Client: The target is a nucleotidyltransferase family protein from Verrucomicrobiales.

Target sequence: MILSQELIHIVNAMANEGIAYAVCGGFAVGLHGYPRMTFDLDLLIQESDVGRFAAAVRPLGFDVVAGTFAFRRGTPQETRFWRVSKHDGPDHLVLDALLVTPVFEKVWQTRQRMEFDGHEVWVVSRDGLAIMKTLSGRAKDLADLKNLGILPGDEEQPEPV

Starting minibinder: MSEYVKLYAELQRLMADPDGDPKEIVKIYKEALKTGSENQQRVIRDILYDFFYYNFGDFLDKL

Computed backbone of the complex, before any changes:
Amino acid sequence: MILSQELIHIVNAMANEGIAYAVCGGFAVGLHGYPRMTFDLDLLIQESDVGRFAAAVRPLGFDVVAGTFAFRRGTPQETRFWRVSKHDGPDHLVLDALLVTPVFEKVWQTRQRMEFDGHEVWVVSRDGLAIMKTLSGRAKDLADLKNLGILPGDEEQPEPV
Amino acid sequence: MSEYVKLYAELQRLMADPDGDPKEIVKIYKEALKTGSENQQRVIRDILYDFFYYNFGDFLDKL
Repeated sequence: MILSQELIHIVNAMANEGIAYAVCGGFAVGLHGYPRMTFDLDLLIQESDVGRFAAAVRPLGFDVVAGTFAFRRGTPQETRFWRVSKHDGPDHLVLDALLVTPVFEKVWQTRQRMEFDGHEVWVVSRDGLAIMKTLSGRAKDLADLKNLGILPGDEEQPEPV
Repeated sequence: MSEYVKLYAELQRLMADPDGDPKEIVKIYKEALKTGSENQQRVIRDILYDFFYYNFGDFLDKL
């Protein structure tokens, strides 16, 4: 599986079905100029679109549904996502559809178009990434914020991944 | 369906269950690692880490 080709197939399916979305997560960091090795795909979608989203990606081989999950359940920082995977021999690709909730309202409102490999792709803005990565708070999320210039670093250097 | 995919599906079912037993989750995770390719092992390692990080932070701190 080639991650960029899988993304192109997914976003074309979203466009064909008229499903609004924004690429987020590690791939979006790359689209904003700081590519690093990433192994899954993350999209932001409206919760009401999960059914249409699932139907749109199933023909692309995303047919092992894990279901809907919540992190920090019951708190104001609760995040929810619908997870499905594609399996091809030894290859496993996870596709997470993060659901637009109040914590992601600003992220959704500020999503933007970019050109990627000759295709138009909707992606969260730099400010949107800042909100999402700050909420997540893992070490790799903080590193992404520093690379994007959102958090200060003492001796900031390009770091290939 | 391969053995890895069957184990992965069971792992996800346990993680989606609010009453899921963390010890059984770790047991199934370890079984899936034994059957998985390098790519598959990386995927479930990341999934397990995030699950425990966000839902069982106290448990991670005691590992």

Consultant: All the structures and binding effects discussed here are computed, not measured.

Client: What do Val5Ile, Gln12Glu and Tyr54His do to the binder's affinity?

Consultant: They are predicted to reduce it. In helix 1, Ile5 still meets target His87, and Glu12 gains a salt bridge to target Arg83. In helix 3, Tyr54 lies against target Phe71, Arg72 and Arg138, whereas the smaller His54 keeps Phe71 and reaches Ser136 but leaves both arginines. That loss may outweigh the new bridge. The start remains the working design.

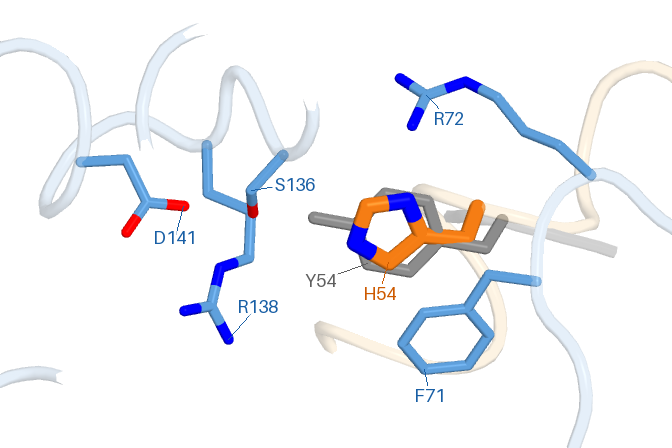
Tyr54His beside target Phe71, Arg72, Ser136 and Arg138, with the old side chain gray, the new one orange and target residues blue. Here and below, any dashes link polar atoms that lie close in one sampled model; only those that persist from model to model count as bonds in the text.

Client: Would a design with Tyr8Leu, Ile47Gln and Asn55Ile lose grip?

Consultant: Yes, its predicted grip loosens greatly. Tyr8 in helix 1 spans target Val64, His87 and His92, while leucine reaches only His92. In helix 3, Gln47 still meets target Arg83, and Ile55 gives up a faint contact around target Phe71. Losing the broad ring at position 8 is a plausible cause.

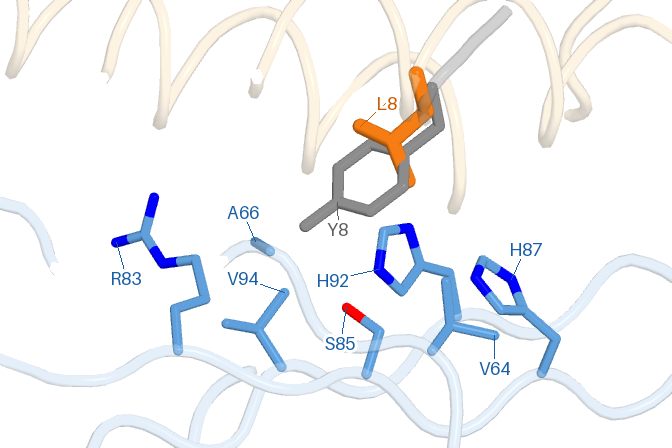
Tyr8Leu near target Val64, His87 and His92.

Client: Do Tyr4Phe, Gln40Val, Arg42Ser and Tyr54Phe enhance binding?

Consultant: No, predicted binding falls sharply, with no reliable model of the complex. Tyr4 in helix 1 hydrogen-bonds to target His92, and Gln40 in helix 3 to the backbone of target Gly89. Neither replacement side chain can do that, and serine is probably too short to follow Arg42 to target Phe39. Phe54 keeps its ring, but no mutation can be judged separately.

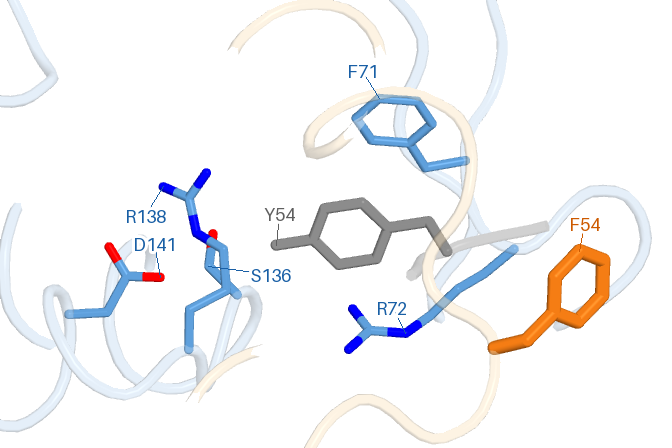
Tyr54Phe, laid onto the earlier pose, near target Phe71, Arg72 and Arg138.

Client: Could Lys34Ala, Asn39Gln and Phe51His boost binding?

Consultant: Yes, the prediction improves. Gln39 in helix 3 keeps asparagine's hydrogen bond to the backbone of target His92 and, being a methylene longer, also rests against that residue. Positions 34 in helix 2 and 51 in helix 3 have no stable target contact before or after, though they could act through the binder's fold. All three mutations enter the working design.

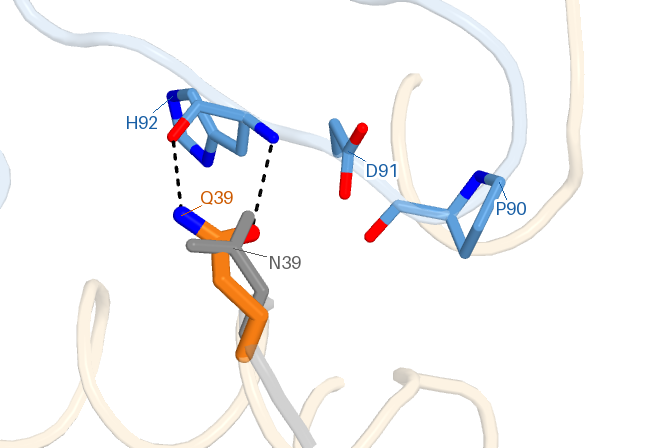
Asn39Gln beside target Pro90, Asp91 and His92.

Client: Is binding preserved, improved or reduced following Met15Trp, Arg42Glu, Ile47Val and Tyr54Phe?

Consultant: Greatly reduced in the prediction, and the binder's placement is uncertain. Met15 in helix 1 only grazes target Phe69, and tryptophan adds considerable bulk. Glu42 reverses the charge beside target Phe39, and Val47 has less reach toward target Arg83. Phe54 lacks the hydroxyl of Tyr54, which in the working design hydrogen-bonds to target Ser136 and Arg138. Any of these might contribute.

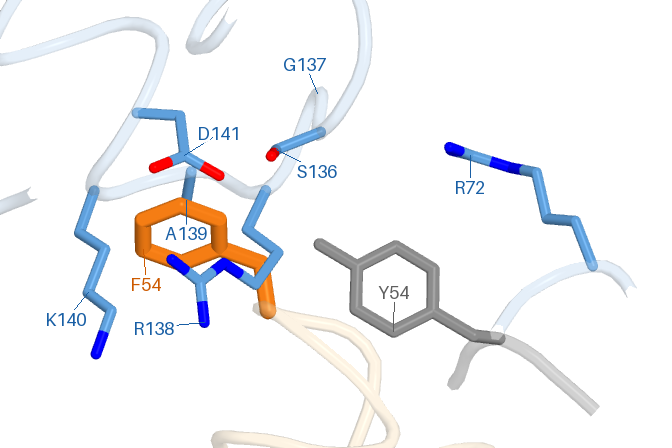
Tyr54Phe, laid onto the earlier pose, near target Arg72, Ser136 and Arg138.

Client: Is the design with Val5Asp, Ser37Glu, Gln39Phe and Asp50Ser a stronger binder?

Consultant: No, it is predicted to be far weaker, without a dependable bound arrangement. Serine cannot form the salt bridge from Asp50 in helix 3 to target Arg138. Ser37, in the loop before that helix, and Gln39 hydrogen-bond to the target backbone at Pro90 and His92, and their replacements may fit poorly. Asp5 also puts charge where valine meets target His87.

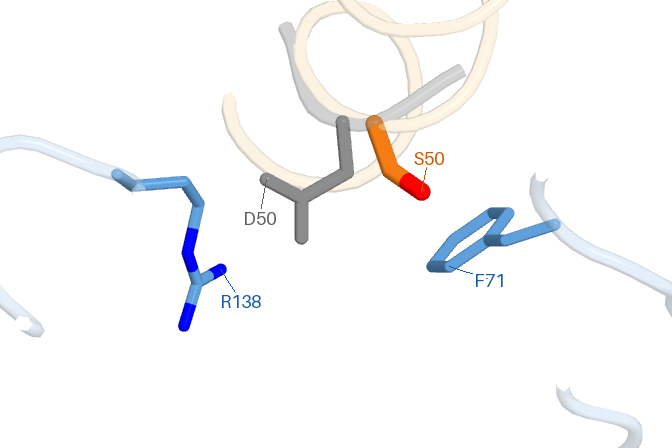
Asp50Ser, laid onto the earlier pose, near target Phe71 and Arg138.

Client: What happens to affinity with Tyr4Trp, Ser37Ala and Tyr49Glu?

Consultant: Predicted affinity drops steeply. Trp4 still lies against target His92 but loses the hydrogen bond, and Ala37 loses its bond to the target Pro90 backbone. The binder's Gln40 also releases target Gly89, so the polar anchoring of this target loop seems to unravel. In helix 3, Glu49 gives up tyrosine's contact with target Arg138.

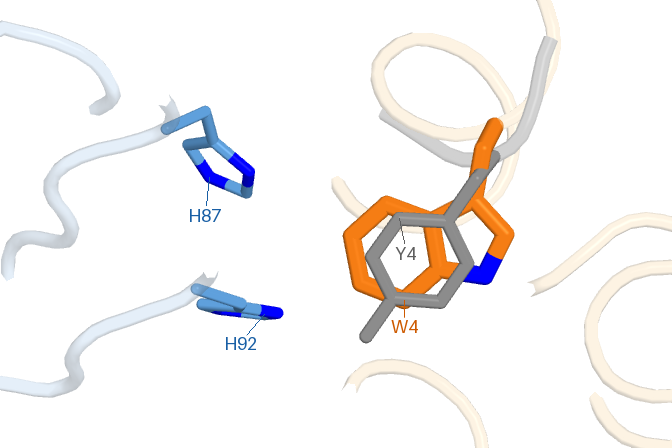
Tyr4Trp beside target His87 and His92.

Client: Would Tyr8Phe, Gln40Met and Arg42Leu loosen the grip?

Consultant: Yes, the modelled grip loosens. Phe8 keeps target His92 but loses His87. Met40 stays against target Pro90 without the hydrogen bond to Gly89, and Leu42 still meets target Phe39. Each mutation removes a polar group, and nonpolar contact alone appears not to compensate.

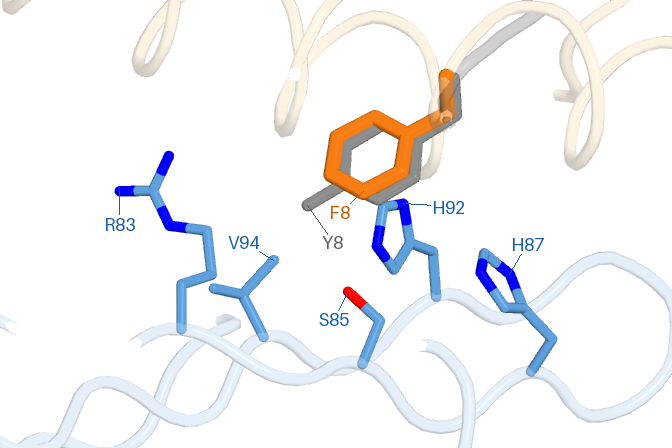
Tyr8Phe near target Ser85, His87 and His92.

Client: Does combining Tyr8Lys, Gln40Glu, Val43Met and Ile47Ala enhance binding?

Consultant: No, computed binding is much poorer, and no trustworthy complex emerges. Lys8 replaces a ring against target His87 and His92 with a flexible, charged chain. In helix 3, Met43 may crowd target His92 where valine fits, Ala47 probably falls short of target Arg83, and Glu40 adds charge beside target Pro90. Their separate effects are unknown.

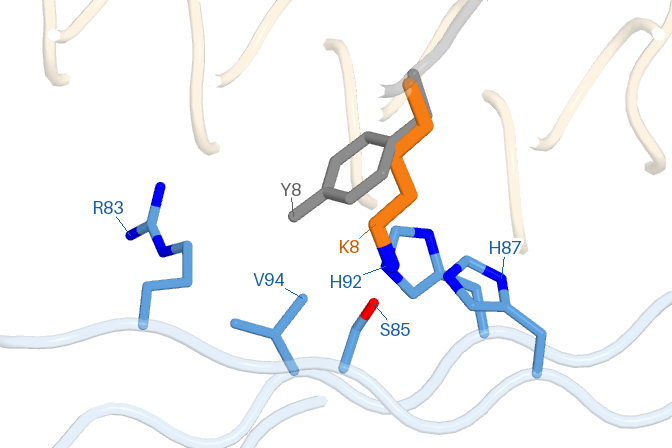
Tyr8Lys, laid onto the earlier pose, near target His87 and His92.

Client: Could Tyr8Leu, Gln39Asn, Tyr53Trp and Asn55Asp strengthen the interaction?

Consultant: No, they are expected to weaken it. Leu8 only brushes target His87 and His92, and Asn39 keeps its hydrogen bond but loses glutamine's extra contact with His92. Late in helix 3, Trp53 stays against target Arg138 while its backbone partner shifts from target Gly137 to Ser136, and Asp55 gains a hydrogen bond to the target Arg72 backbone. That apparently cannot offset the thinner contact at the histidines and the loss of Arg83 by binder Ile47.

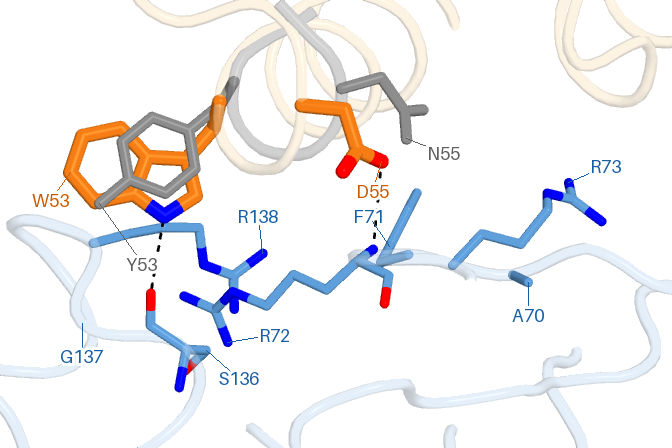
Tyr53Trp and Asn55Asp near target Arg72, Ser136, Gly137 and Arg138.

Client: How does binding fare after Ala9Leu, Val26Ile, Gln40Glu and Tyr54Phe?

Consultant: It is predicted to improve. Leu9 in helix 1 reaches target Val64, a nonpolar pairing that alanine misses. Phe54 keeps target Phe71, Arg72, Ser136 and Arg138, trading tyrosine's hydrogen bonds for a backbone-to-backbone bond with Arg72, while binder Tyr53 picks up the Ser136 backbone. Glu40 keeps target Pro90 but loses Gly89, and position 26 in helix 2 stays off the interface.

All four join the working design and share the credit. Phe54 and Glu40 both appeared in much poorer designs, so their company evidently matters.

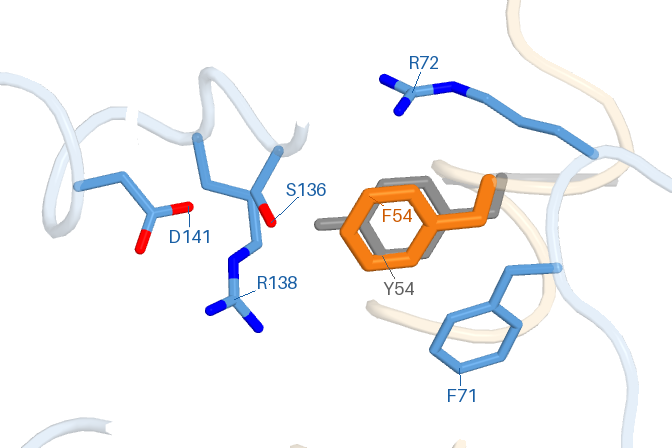
Tyr54Phe among target Phe71, Arg72, Ser136 and Arg138.

Client: Do Ala16Leu, Glu40Val and Arg42Trp make a stronger binder?

Consultant: No, a far weaker one by prediction, with no clear placement on the target. Ala16 in helix 1 already touches target Phe69, so leucine may lack room. Trp42 brings a bulky ring toward target Phe39, and Val40 puts a branched residue that favors helices less beside target Pro90. Crowding is possible, but unconfirmed.

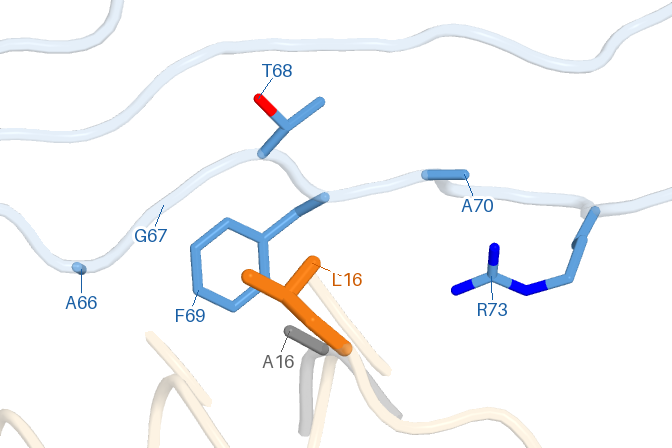
Ala16Leu, laid onto the earlier pose, near target Ala66 and Phe69.

Client: What is the effect of Ala34Lys, Tyr49Glu and Tyr53Phe on affinity?

Consultant: Predicted affinity stays about level. Position 34 remains away from the target, and Glu49 loses contact with target Arg138. Phe53 forfeits the hydrogen bonds to the target Ser136 and Gly137 backbone but lies against Gly137 and Arg138, suggesting that the ring matters more than the hydroxyl. The working design is unchanged.

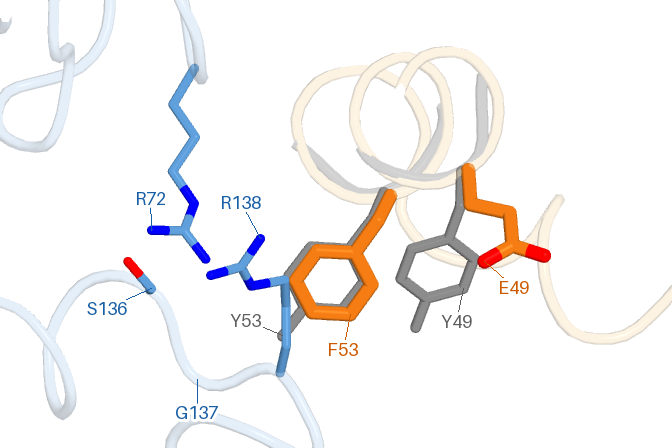
Tyr53Phe and Tyr49Glu near target Ser136, Gly137 and Arg138.

Client: Would the binder lose grip with Tyr4Val, Val43Ile and Phe54Trp?

Consultant: Yes, severely according to the prediction, which finds no convincing complex. Val4 has neither the ring nor the hydroxyl that tyrosine offers target His92. Ile43 adds bulk against the same histidine, and Trp54 may be too large for the space between target Phe71 and Arg138.

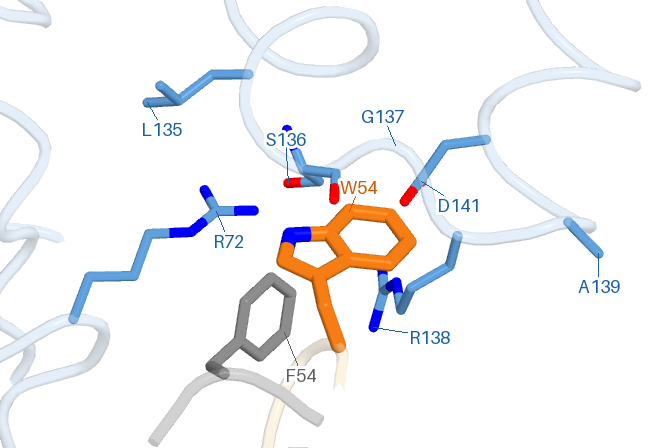
Phe54Trp, laid onto the earlier pose, near target Arg72, Ser136 and Arg138.

Client: Is binding enhanced by Ser37Glu, Gln39Arg, Tyr53Arg and Asn55Asp?

Consultant: No, it is predicted to fall a long way, leaving the docking unresolved. Arg53 replaces a ring against target Arg138 with a like charge, which could repel. Glu37 and Arg39 put larger, charged groups where the binder hydrogen-bonds to the backbone of target Pro90 and His92. Asp55 seems less suspect, since it has reached the target Arg72 backbone before, as Asn55 now does.

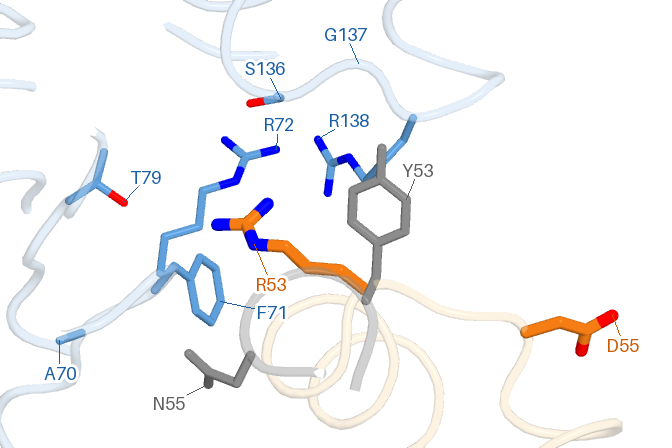
Tyr53Arg and Asn55Asp, laid onto the earlier pose, near target Arg72 and Arg138.

Client: Could Gln12Asn, Glu40Asp and Asp50Gln give binding a boost?

Consultant: No, the computed result is much worse. The shorter Asn12 keeps target Ala66 and Phe69 but loses its hydrogen bond to Arg83. Neutral Gln50 bonds to that arginine instead, abandoning the salt bridge with target Arg138. Binder Asp40 trades contact with target Pro90 for a hydrogen bond to His92. The new bonds seem poor substitutes for the old contacts.

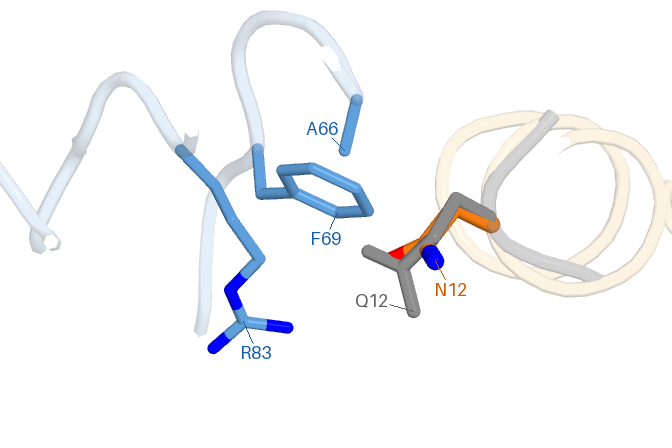
Gln12Asn beside target Ala66, Phe69 and Arg83.

Client: Do Pro18Glu, Glu40Asp, His51Asn and Phe54Tyr preserve, improve or reduce binding?

Consultant: They reduce predicted binding substantially. Glu18, in the loop after helix 1, still meets target Arg73. Asp40 only skims target Pro90 and His92, and Asn51 grazes target Phe71. Tyr54 keeps the same neighbors but swaps the Arg72 backbone bond for one to target Ser136, which binder Tyr53 loses. These modest shifts do not fully explain so large a drop.

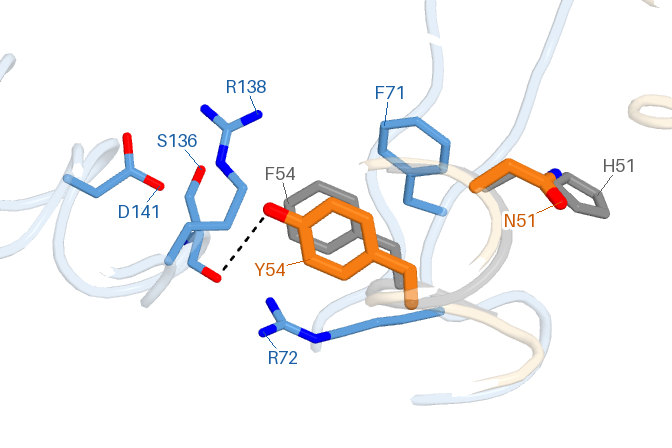
Phe54Tyr and His51Asn near target Phe71, Arg72, Ser136 and Arg138.

Client: Which design is best overall?

Consultant: The working design carrying Ala9Leu, Val26Ile, Lys34Ala, Asn39Gln, Gln40Glu, Phe51His and Tyr54Phe. It is predicted to bind better than the start, with a confidently modelled interface.

Final sequence: MSEYVKLYLELQRLMADPDGDPKEIIKIYKEALATGSEQEQRVIRDILYDHFYFNFGDFLDKL

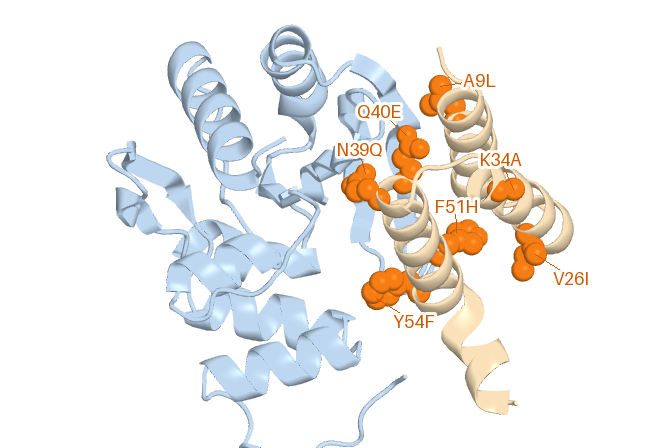
The final complex, target pale blue and binder pale orange, with side chains that differ from the start as orange spheres.

Client: What does this target want from a binder?

Consultant: The predictions favor holding two patches and the strands between them, though grouped mutations make each preference an inference.

Around target Pro90 and His92, they favor binder tyrosines at 4 and 8, a compact valine at 43, and Ser37 and Gln39 for hydrogen bonds to the target backbone. Position 40 accommodates glutamine or glutamate, and nearby Arg42 covers target Phe39.

Along the strands, they favor nonpolar Val5 and Leu9 against target Val64, a small Ala16 against target Phe69, and the reach of Gln12 and Ile47 toward target Arg83.

Around target Phe71 and Arg138, they favor Asp50 for the salt bridge and six-membered aromatic rings at 53 and 54, whose hydroxyls appear optional. Binder positions 34 and 49 look more forgiving.

The predictions argue against replacing Tyr4 or Tyr8, shortening the side chains at 12, 40 or 47, adding bulk at 16 or 43, removing the charge at 50, or facing target Arg138 with another positive charge.